# Editing a minibinder against a rosid dynein light chain

The target is a dynein light chain from rosids.

Target sequence: MSGGRRRSFCGTHVDLGDVFAINGVKVVSADMPPFMQIHAVDCARKTFDSMEKFTSKTLALTLKKEFDGVYGPAWHCIVGTSFGSFVTHSVGGFLYFSMDQKLYILLFKTTVQKAD

Starting binder: ELFDIFFVFSDPDDIEVDEDGEIEGFKEITFYDDDGNEHKIGIVPATDDEEEAEKIFKKLLRKAKKQKKKLPPGFSVTVVLEQPGRLYVVTLSP

Modelled complex:
Amino acid sequence: MSGGRRRSFCGTHVDLGDVFAINGVKVVSADMPPFMQIHAVDCARKTFDSMEKFTSKTLALTLKKEFDGVYGPAWHCIVGTSFGSFVTHSVGGFLYFSMDQKLYILLFKTTVQKAD
Amino acid sequence: ELFDIFFVFSDPDDIEVDEDGEIEGFKEITFYDDDGNEHKIGIVPATDDEEEAEKIFKKLLRKAKKQKKKLPPGFSVTVVLEQPGRLYVVTLSP
């Protein structure tokens, strides 16, 4: 299937590719609604850029706390420059992305939200 | 010192930590959610040696398949492994 997708930035629309590119991010794998992906990427960029001294701990804690606060617990975050992992996660609650072609961020949820 | 791996859980007192001596630097963490479901996180430093990376990936995938058998509906297990010039990503769903 050809990727004939055309996206124009107008008013209320946000182009995912533009958001990722502006933030120096490449999404490697996602099982997460686009608005949450944008939220995570923006939070990661702002947190990283605001730090006087970078630590993976501070970035991971900030992302975890932001997502717990907005979307409900329980979110978990792994930050590193090079690693392998396996994680259990809720469907719809997984994002794996790189920032600045160096830092890898794994954000995932372990609680299932049930519909009535 | 190429990376600094850190992760945060909502309840650190309920975390069990095992180290696997078969692959150097591998750490496995087990915790339980409020419904009693078992969750696992396995973490290992990546390598730029292709043969070692395949061994690590196979180990992660084997552990992920074992964990998948315990999962209720609504959960997946995802394996990621970064290697220069290549990324491995596999998601196991019910």
């Amino acid at each position: 299937m050809s990727g004939g997708r055309r996206r124009s930035f107008c008013g209320t629309h946000v182009d995912l590719g533009d958001v990722f590119a502006i933030n120096g991010v490449k999404v490697v794998s996602a099982d997460m609604p686009p608005f949450m992906q944008i939220h995570a990427v923006d939070c990661a960029r702002k947190t990283f850029d605001s730090m006087e001294k970078f630590t993976s701990k501070t970035l991971a804690l900030t992302l975890k706390k932001e997502f717990d606060g907005v979307y409900g617990p329980a979110w978990h975050c792994i930050v590193g420059t090079s690693f392998g992992s396996f994680v259990t996660h809720s469907v719809g609650g997984f994002l794996y992305f790189s920032m600045d072609q160096k830092l890898y961020i794994l954000l995932f949820k372990t609680t299932v939200q049930k519909a009535d | 010192e190429l990376f600094d791996i850190f992760f945060v859980f909502s309840d650190p007192d309920d975390i069990e930590v095992d180290e696997d001596g078969e692959i150097e630097g591998f750490k496995e963490i087990t915790f339980y959610d409020d419904d009693g479901n078992e969750h696992k996180i396995g973490i290992v430093p990546a390598t730029d040696d292709e043969e070692e990376a395949e061994k690590i990936f196979k180990k992660l995938l084997r552990k992920a398949k074992k964990q998948k058998k315990k999962l209720p509906p609504g959960f997946s297990v995802t394996v990621v492994l970064e290697q220069p010039g290549r990324l491995y990503v596999v998601t196991l769903s019910p």

All structures and binding outcomes here are computed predictions, not laboratory measurements.

## S10M, H39L, I41L and L81K

In the starting binder, our first reference, Ser10 grazes the target's Lys64, Ala74 and His76. Binder His39 hydrogen-bonds to target Thr88 and Thr110, Ile41 rests against target Val87 and Phe108, and Leu81 covers target Gly84.

By prediction, these edits likely disfavor complex formation strongly. Leu39 touches target Thr88 without the hydrogen bonds, Leu41 trades target Phe108 for Ile78, and Met10 and Lys81 make little contact. Looser packing may contribute, but no single edit can be blamed.

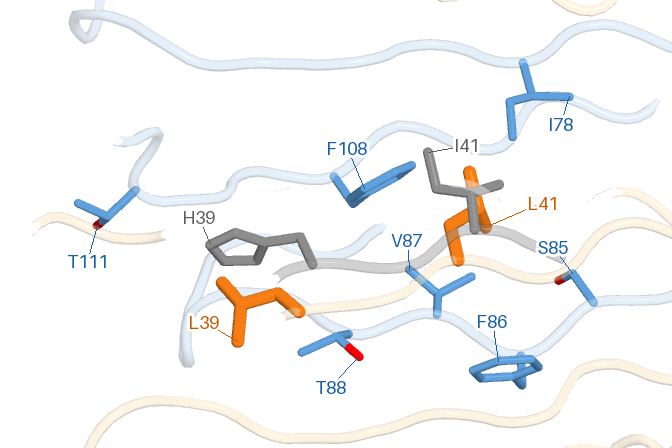
I41L and H39L near target Ile78, Val87, Thr88 and Phe108, with old side chains gray, new ones orange and target residues blue. The close-ups each come from a single predicted structure, whose polar contacts are dashed; the text goes by what most predictions agree on, which may be fewer bonds.

## F3I

Binder Phe3, in a loop, only brushes the target's Thr81 and Ser82.

The F3I variant's predicted affinity probably stays level with the reference, which we keep. Ile3 settles against target Ser82, so this peripheral site appears not to need an aromatic ring.

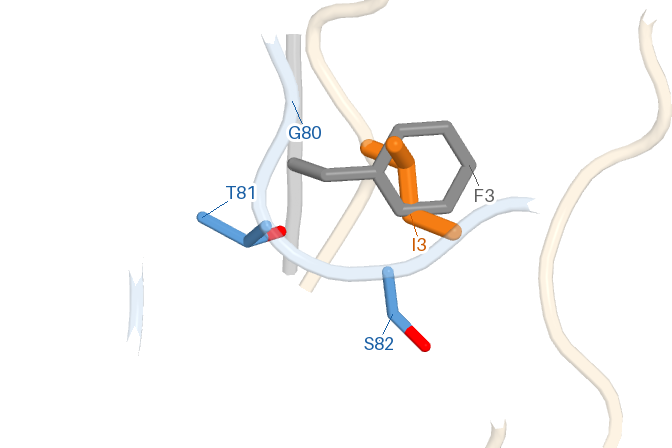
F3I beside target Gly80, Thr81 and Ser82.

## V79W

Binder Val79 lies in the fifth strand, in light contact with the target's Ser85 and Phe86.

With V79W, the binder may well bind far less avidly, since modelling yields no reliable complex. The neighboring binder residues, Thr78 and Val80, form backbone hydrogen bonds with the target, and a bulky indole between them could disturb that pairing or the binder's fold.

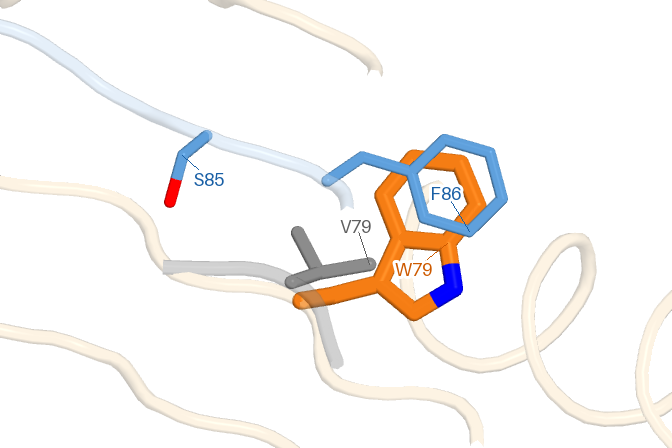
V79W with target Ser85 and Phe86.

## F7L

Binder Phe7, in the first strand, skims the target's Cys77 and Ile78.

F7L likely leaves predicted complex formation unaffected and is not adopted. Leu7 rests against target Ile78, suggesting that a smaller hydrophobic side chain serves about as well.

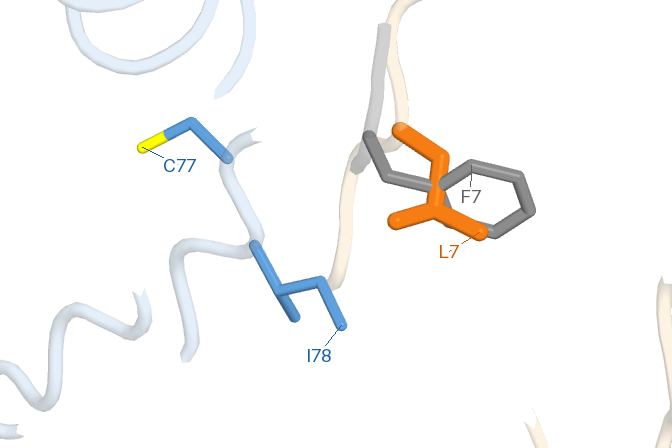
F7L next to target Cys77 and Ile78.

## K40Y

Binder Lys40, in the fourth strand, lies against the target's Phe86 and hydrogen-bonds through the backbone with target Thr88.

The K40Y variant's computed affinity probably sinks far below the reference. Tyr40 keeps these contacts, while binder Val77 loses target Phe86 and other packing shuffles. A rigid ring may crowd a site that flexible lysine fits, though the contacts hardly explain so large a drop.

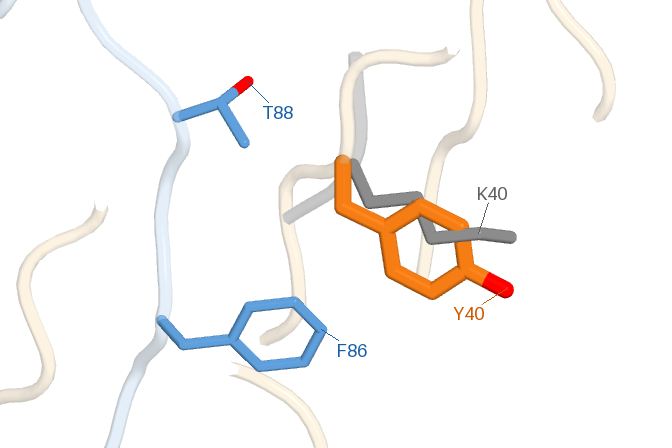
K40Y alongside target Phe86 and Thr88.

## F26Y, I43K, K63Q and T78I

Binder Phe26 and Lys63 both touch the target's Phe86, and Ile43 meets target Ile78. Binder Thr78 pairs with the backbone of target Val87, hydrogen-bonds to target His89 and touches target Phe94.

With these edits, the binder may well bind much less avidly, and no dependable pose is predicted. Lys43 brings charge to a hydrophobic contact, and Ile78 of the binder lacks threonine's hydroxyl. Either could be costly, but neither is tested alone.

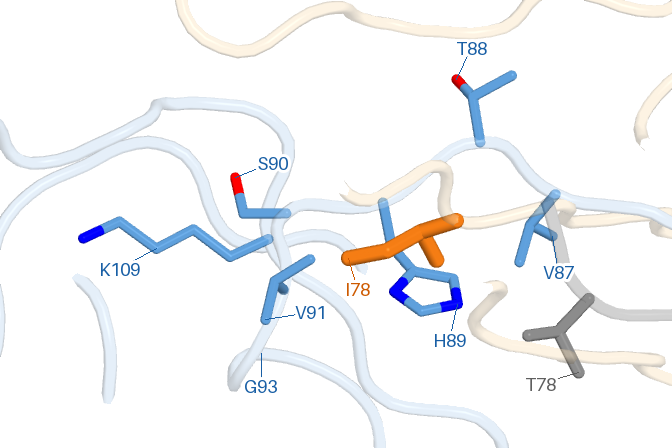
T78I, overlaid on the reference pose, near target Val87, Thr88 and His89.

## L81Q

Binder Leu81, in the fifth strand, sits over the target's Gly84.

In the model, L81Q likely favors complex formation, and this mutant becomes the reference. Gln81 still covers target Gly84, while binder Ser76 gains contact with target His89 and binder Pro94 with target Val91. Glycine offers leucine no side chain to nestle against, so a polar amide may suit this spot better. Lysine here made only faint contact, though other edits accompanied it.

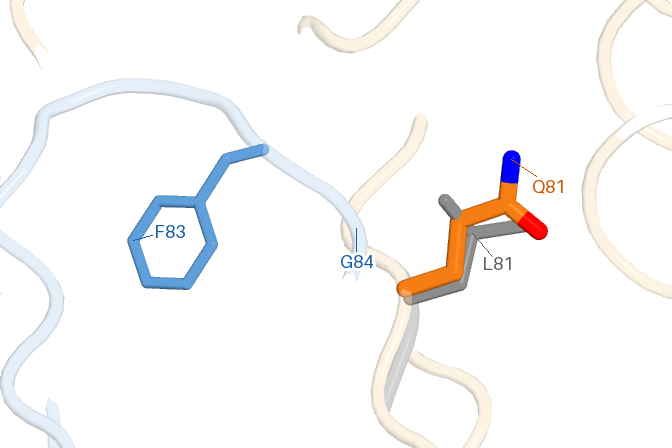
L81Q by target Phe83 and Gly84.

## L2V, V8A, H39Y and A46K

In the new reference, binder Leu2 makes a backbone hydrogen bond to the target's Thr81, and Val8 leans on target helix residues Leu61 and Lys64. Binder His39 touches target Thr110, and Ala46 pairs with the backbone of target Ser82.

This variant's predicted affinity probably falls below the reference. Val2 and Lys46 lose their backbone bonds, and Tyr39 moves to target Thr88 and Thr111. Ala8 adds contact with target Ala60 and backbone pairing with target Cys77. The losses may outweigh these gains, but the edits cannot be separated.

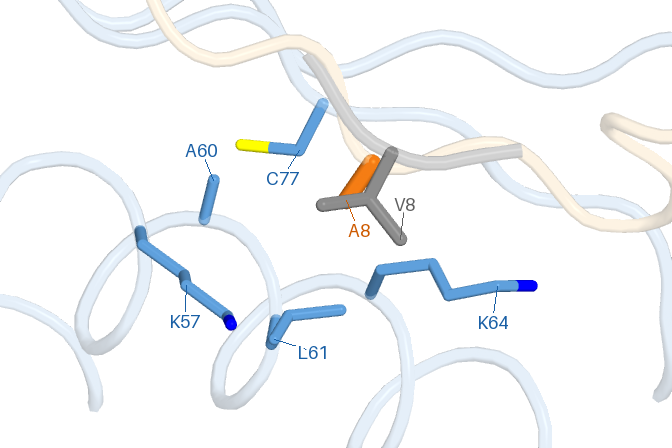
V8A among target Ala60, Leu61, Lys64 and Cys77.

## V77I

Binder Val77, in the fifth strand, rests on the target's Phe86.

With V77I, the modelled binder may well hold the target less avidly. Ile77 has no lasting target contact, and binder Leu2, Phe31 and His39 also lose interactions. Isoleucine adds just one carbon, so the fit here appears tight.

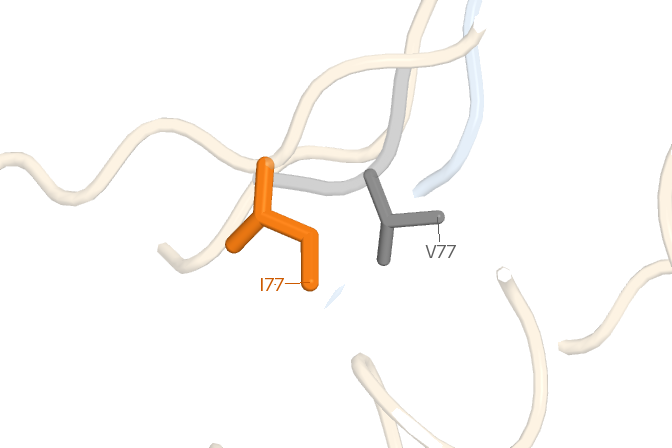
V77I, with the old binder superimposed on the new pose and no target residue near enough to draw.

## I5V, F31V, D34E and P94I

Binder Ile5 touches the target's Ile78 and Phe83, and Phe31 touches target His76 and Thr110. In binder loops, Asp34 brushes target Val112, Gln113 and Lys114, and Pro94 meets target Val91.

Together the edits likely disfavor complex formation, by a wide predicted margin. Val5 retains only target Phe83, and the other new residues have no stable contact. Shorter side chains at binder positions 5 and 31 plausibly give up useful packing, although their share is unknown.

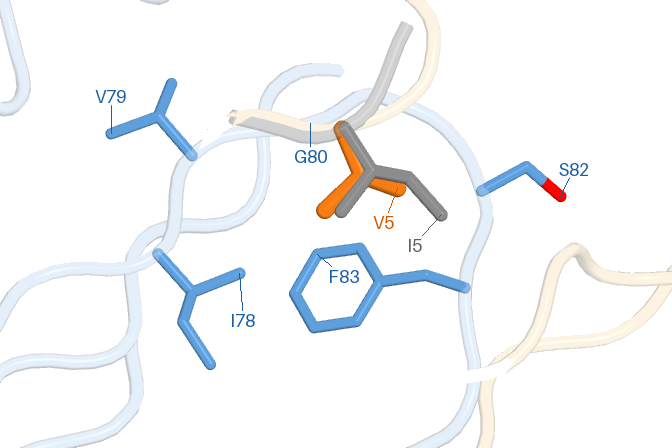
I5V near target Ile78 and Phe83.

## F9Q, F31N, D35T and V44H

Binder Phe9 and Phe31 both contact the target's His76, while Asp35 has no regular partner. Binder Val44 lies on target Gly84 and pairs with its backbone.

The variant's computed affinity probably drops far beneath the reference. The binder shifts: Gln9 now grazes target Ser82 and Phe83, Asn31 hardly reaches target His76, and His44 keeps only the backbone pairing. Thr35 remains unengaged. Removing both aromatic rings may release this side of the interface, with the caveat that other edits come along.

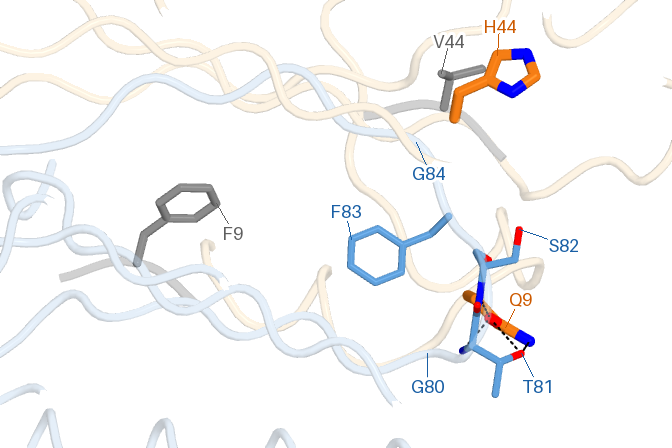
F9Q and V44H, with the old binder overlaid on the new pose, near target Ser82, Phe83 and Gly84.

## D11I, L60I, G74Y and V89I

Binder Asp11 skims the target's Gln113, and Leu60, in the binder's helix, spans target Gly84 to Phe86. Binder Gly74 pairs with the backbone of target Val91, and Val89 touches target Ser29 and Tyr96.

With these edits, the binder is predicted to bind far less avidly. The pose moves, Ile11 and Tyr74 make no steady contact, and Ile60 keeps only target Phe86. Ile89 reaches target Phe83, Phe94, Tyr96 and Leu106, so new hydrophobic contacts do not guarantee improvement. Position 74 may need glycine's backbone freedom, though that edit is not isolated.

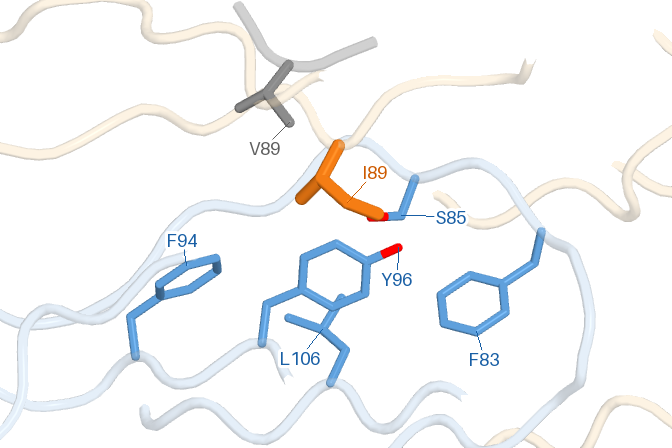
V89I, with the old binder superimposed on the new pose, amid target Phe83, Phe94, Tyr96 and Leu106.

## F6E

Binder Phe6, in the first strand, lies against Ser56 and Lys57 of a target helix.

F6E likely has no real effect on computed complex formation, so the reference stands. Glu6 keeps both contacts and pairs with the backbone of target Val79. A carboxylate near lysine is chemically reasonable, but no salt bridge appears, and the site seems simply tolerant.

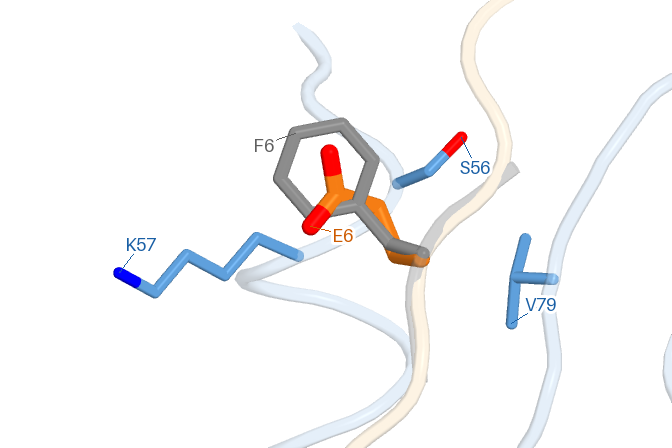
F6E with target Ser56, Lys57 and Val79.

## F6E, H39F, V44A and E82K

Binder Phe6 touches the target's Ser56 and Lys57, His39 touches target Thr110, and Val44 sits on target Gly84. Binder Glu82 hydrogen-bonds to target Ser82, pairs with the backbone of target Phe83 and contacts target Tyr104.

This variant's predicted affinity probably rises above the reference, which it replaces. Glu6 behaves as it did alone, Phe39 leans on target Thr88, and Ala44 preserves the Gly84 contacts. Lys82 gives up only the bond to target Ser82.

Because F6E alone was neutral, the gain presumably involves the other edits or their combination. Leucine and tyrosine at binder position 39 also touched target Thr88 in poorer mutants, so that contact is not a sufficient explanation.

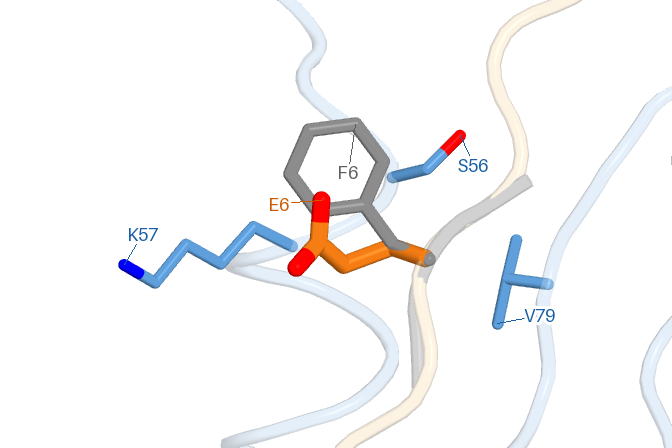
F6E in the combined mutant, beside target Ser56, Lys57 and Val79.

## F3Q, A64W, G74R and Q83H

Binder Phe3 now touches the target's Thr81, and Ala64, in the helix, touches target Phe86. Binder Gly74 pairs with target Val91, and Gln83 brushes target Ser82 to Gly84.

With these edits, the binder may well bind far less avidly, as no trustworthy complex is predicted. Tryptophan could overfill the space by target Phe86, and Gly74 is again replaced by a large residue. Both explanations remain conjectures.

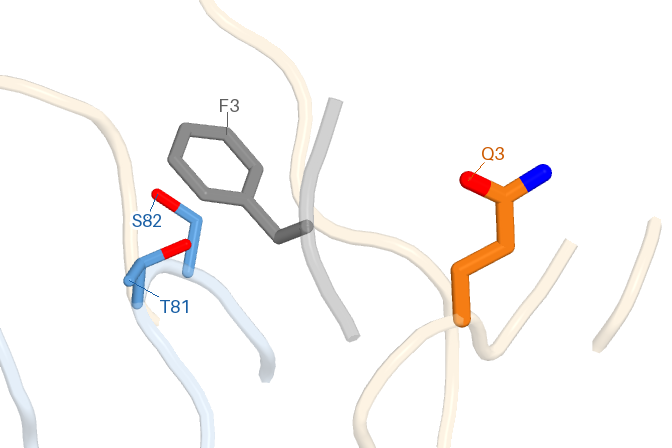
F3Q, overlaid on the reference pose, near target Thr81 and Ser82.

## L60A

Binder Leu60 reaches from the helix to the target's Gly84 and Ser85.

L60A likely disfavors complex formation in the prediction and is set aside. Ala60 touches only target Phe86, and binder Ala64 loses its contact there. Leucine's shape seems useful, since isoleucine, in an earlier group of edits, also failed to cover target Gly84 and Ser85.

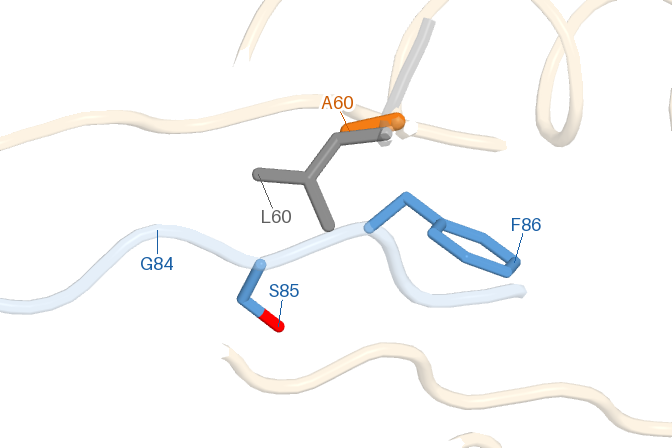
L60A near target Gly84, Ser85 and Phe86.

## The final design

The best design carries F6E, H39F, V44A, L81Q and E82K. It is predicted to bind far better than the starting binder, with a confidently modelled interface.

Final binder: ELFDIEFVFSDPDDIEVDEDGEIEGFKEITFYDDDGNEFKIGIAPATDDEEEAEKIFKKLLRKAKKQKKKLPPGFSVTVVQKQPGRLYVVTLSP

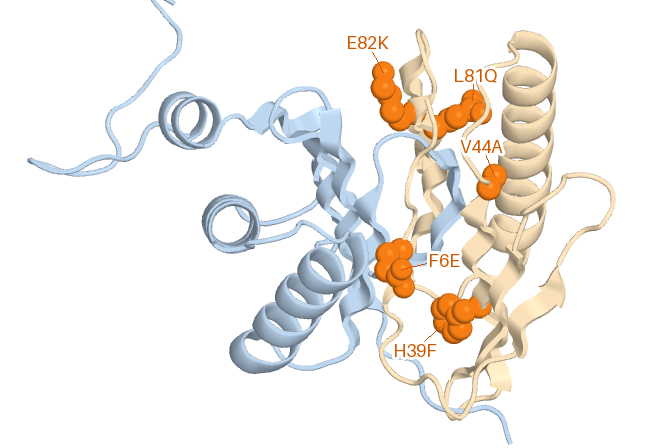
The whole final complex, with the target pale blue, the binder pale orange and side chains that differ from the start as orange spheres.

## What this target wants from a binder

The predictions favor backbone pairing along the target's Phe83 to Val91, supplied by binder positions 40 to 44 and 74 to 82. The binder's first strand adds pairing with target Cys77 and Val79.

Around target Gly84 to Phe86, they favor a close fit: flexible lysine at binder position 40, leucine at 60, and compact valines at 77 and 79. Enlarging either valine or putting tyrosine at 40 is best avoided, as is shrinking Leu60. Polar glutamine at 81 is the only improvement traced to a single edit.

Evidence from grouped edits is weaker. It favors keeping binder Phe9 and Phe31 near target His76 and Thr110, hydrophobic Ile5, Ile41 and Ile43 against target Phe83, Val87 and Ile78, and Thr78 for its hydrogen bond to target His89. It also argues against bulk at binder Ala64 and Gly74. Binder Phe39, Ala44 and Lys82 are favored as a set, alongside Glu6, while positions 3, 6 and 7 appear to leave room for choice.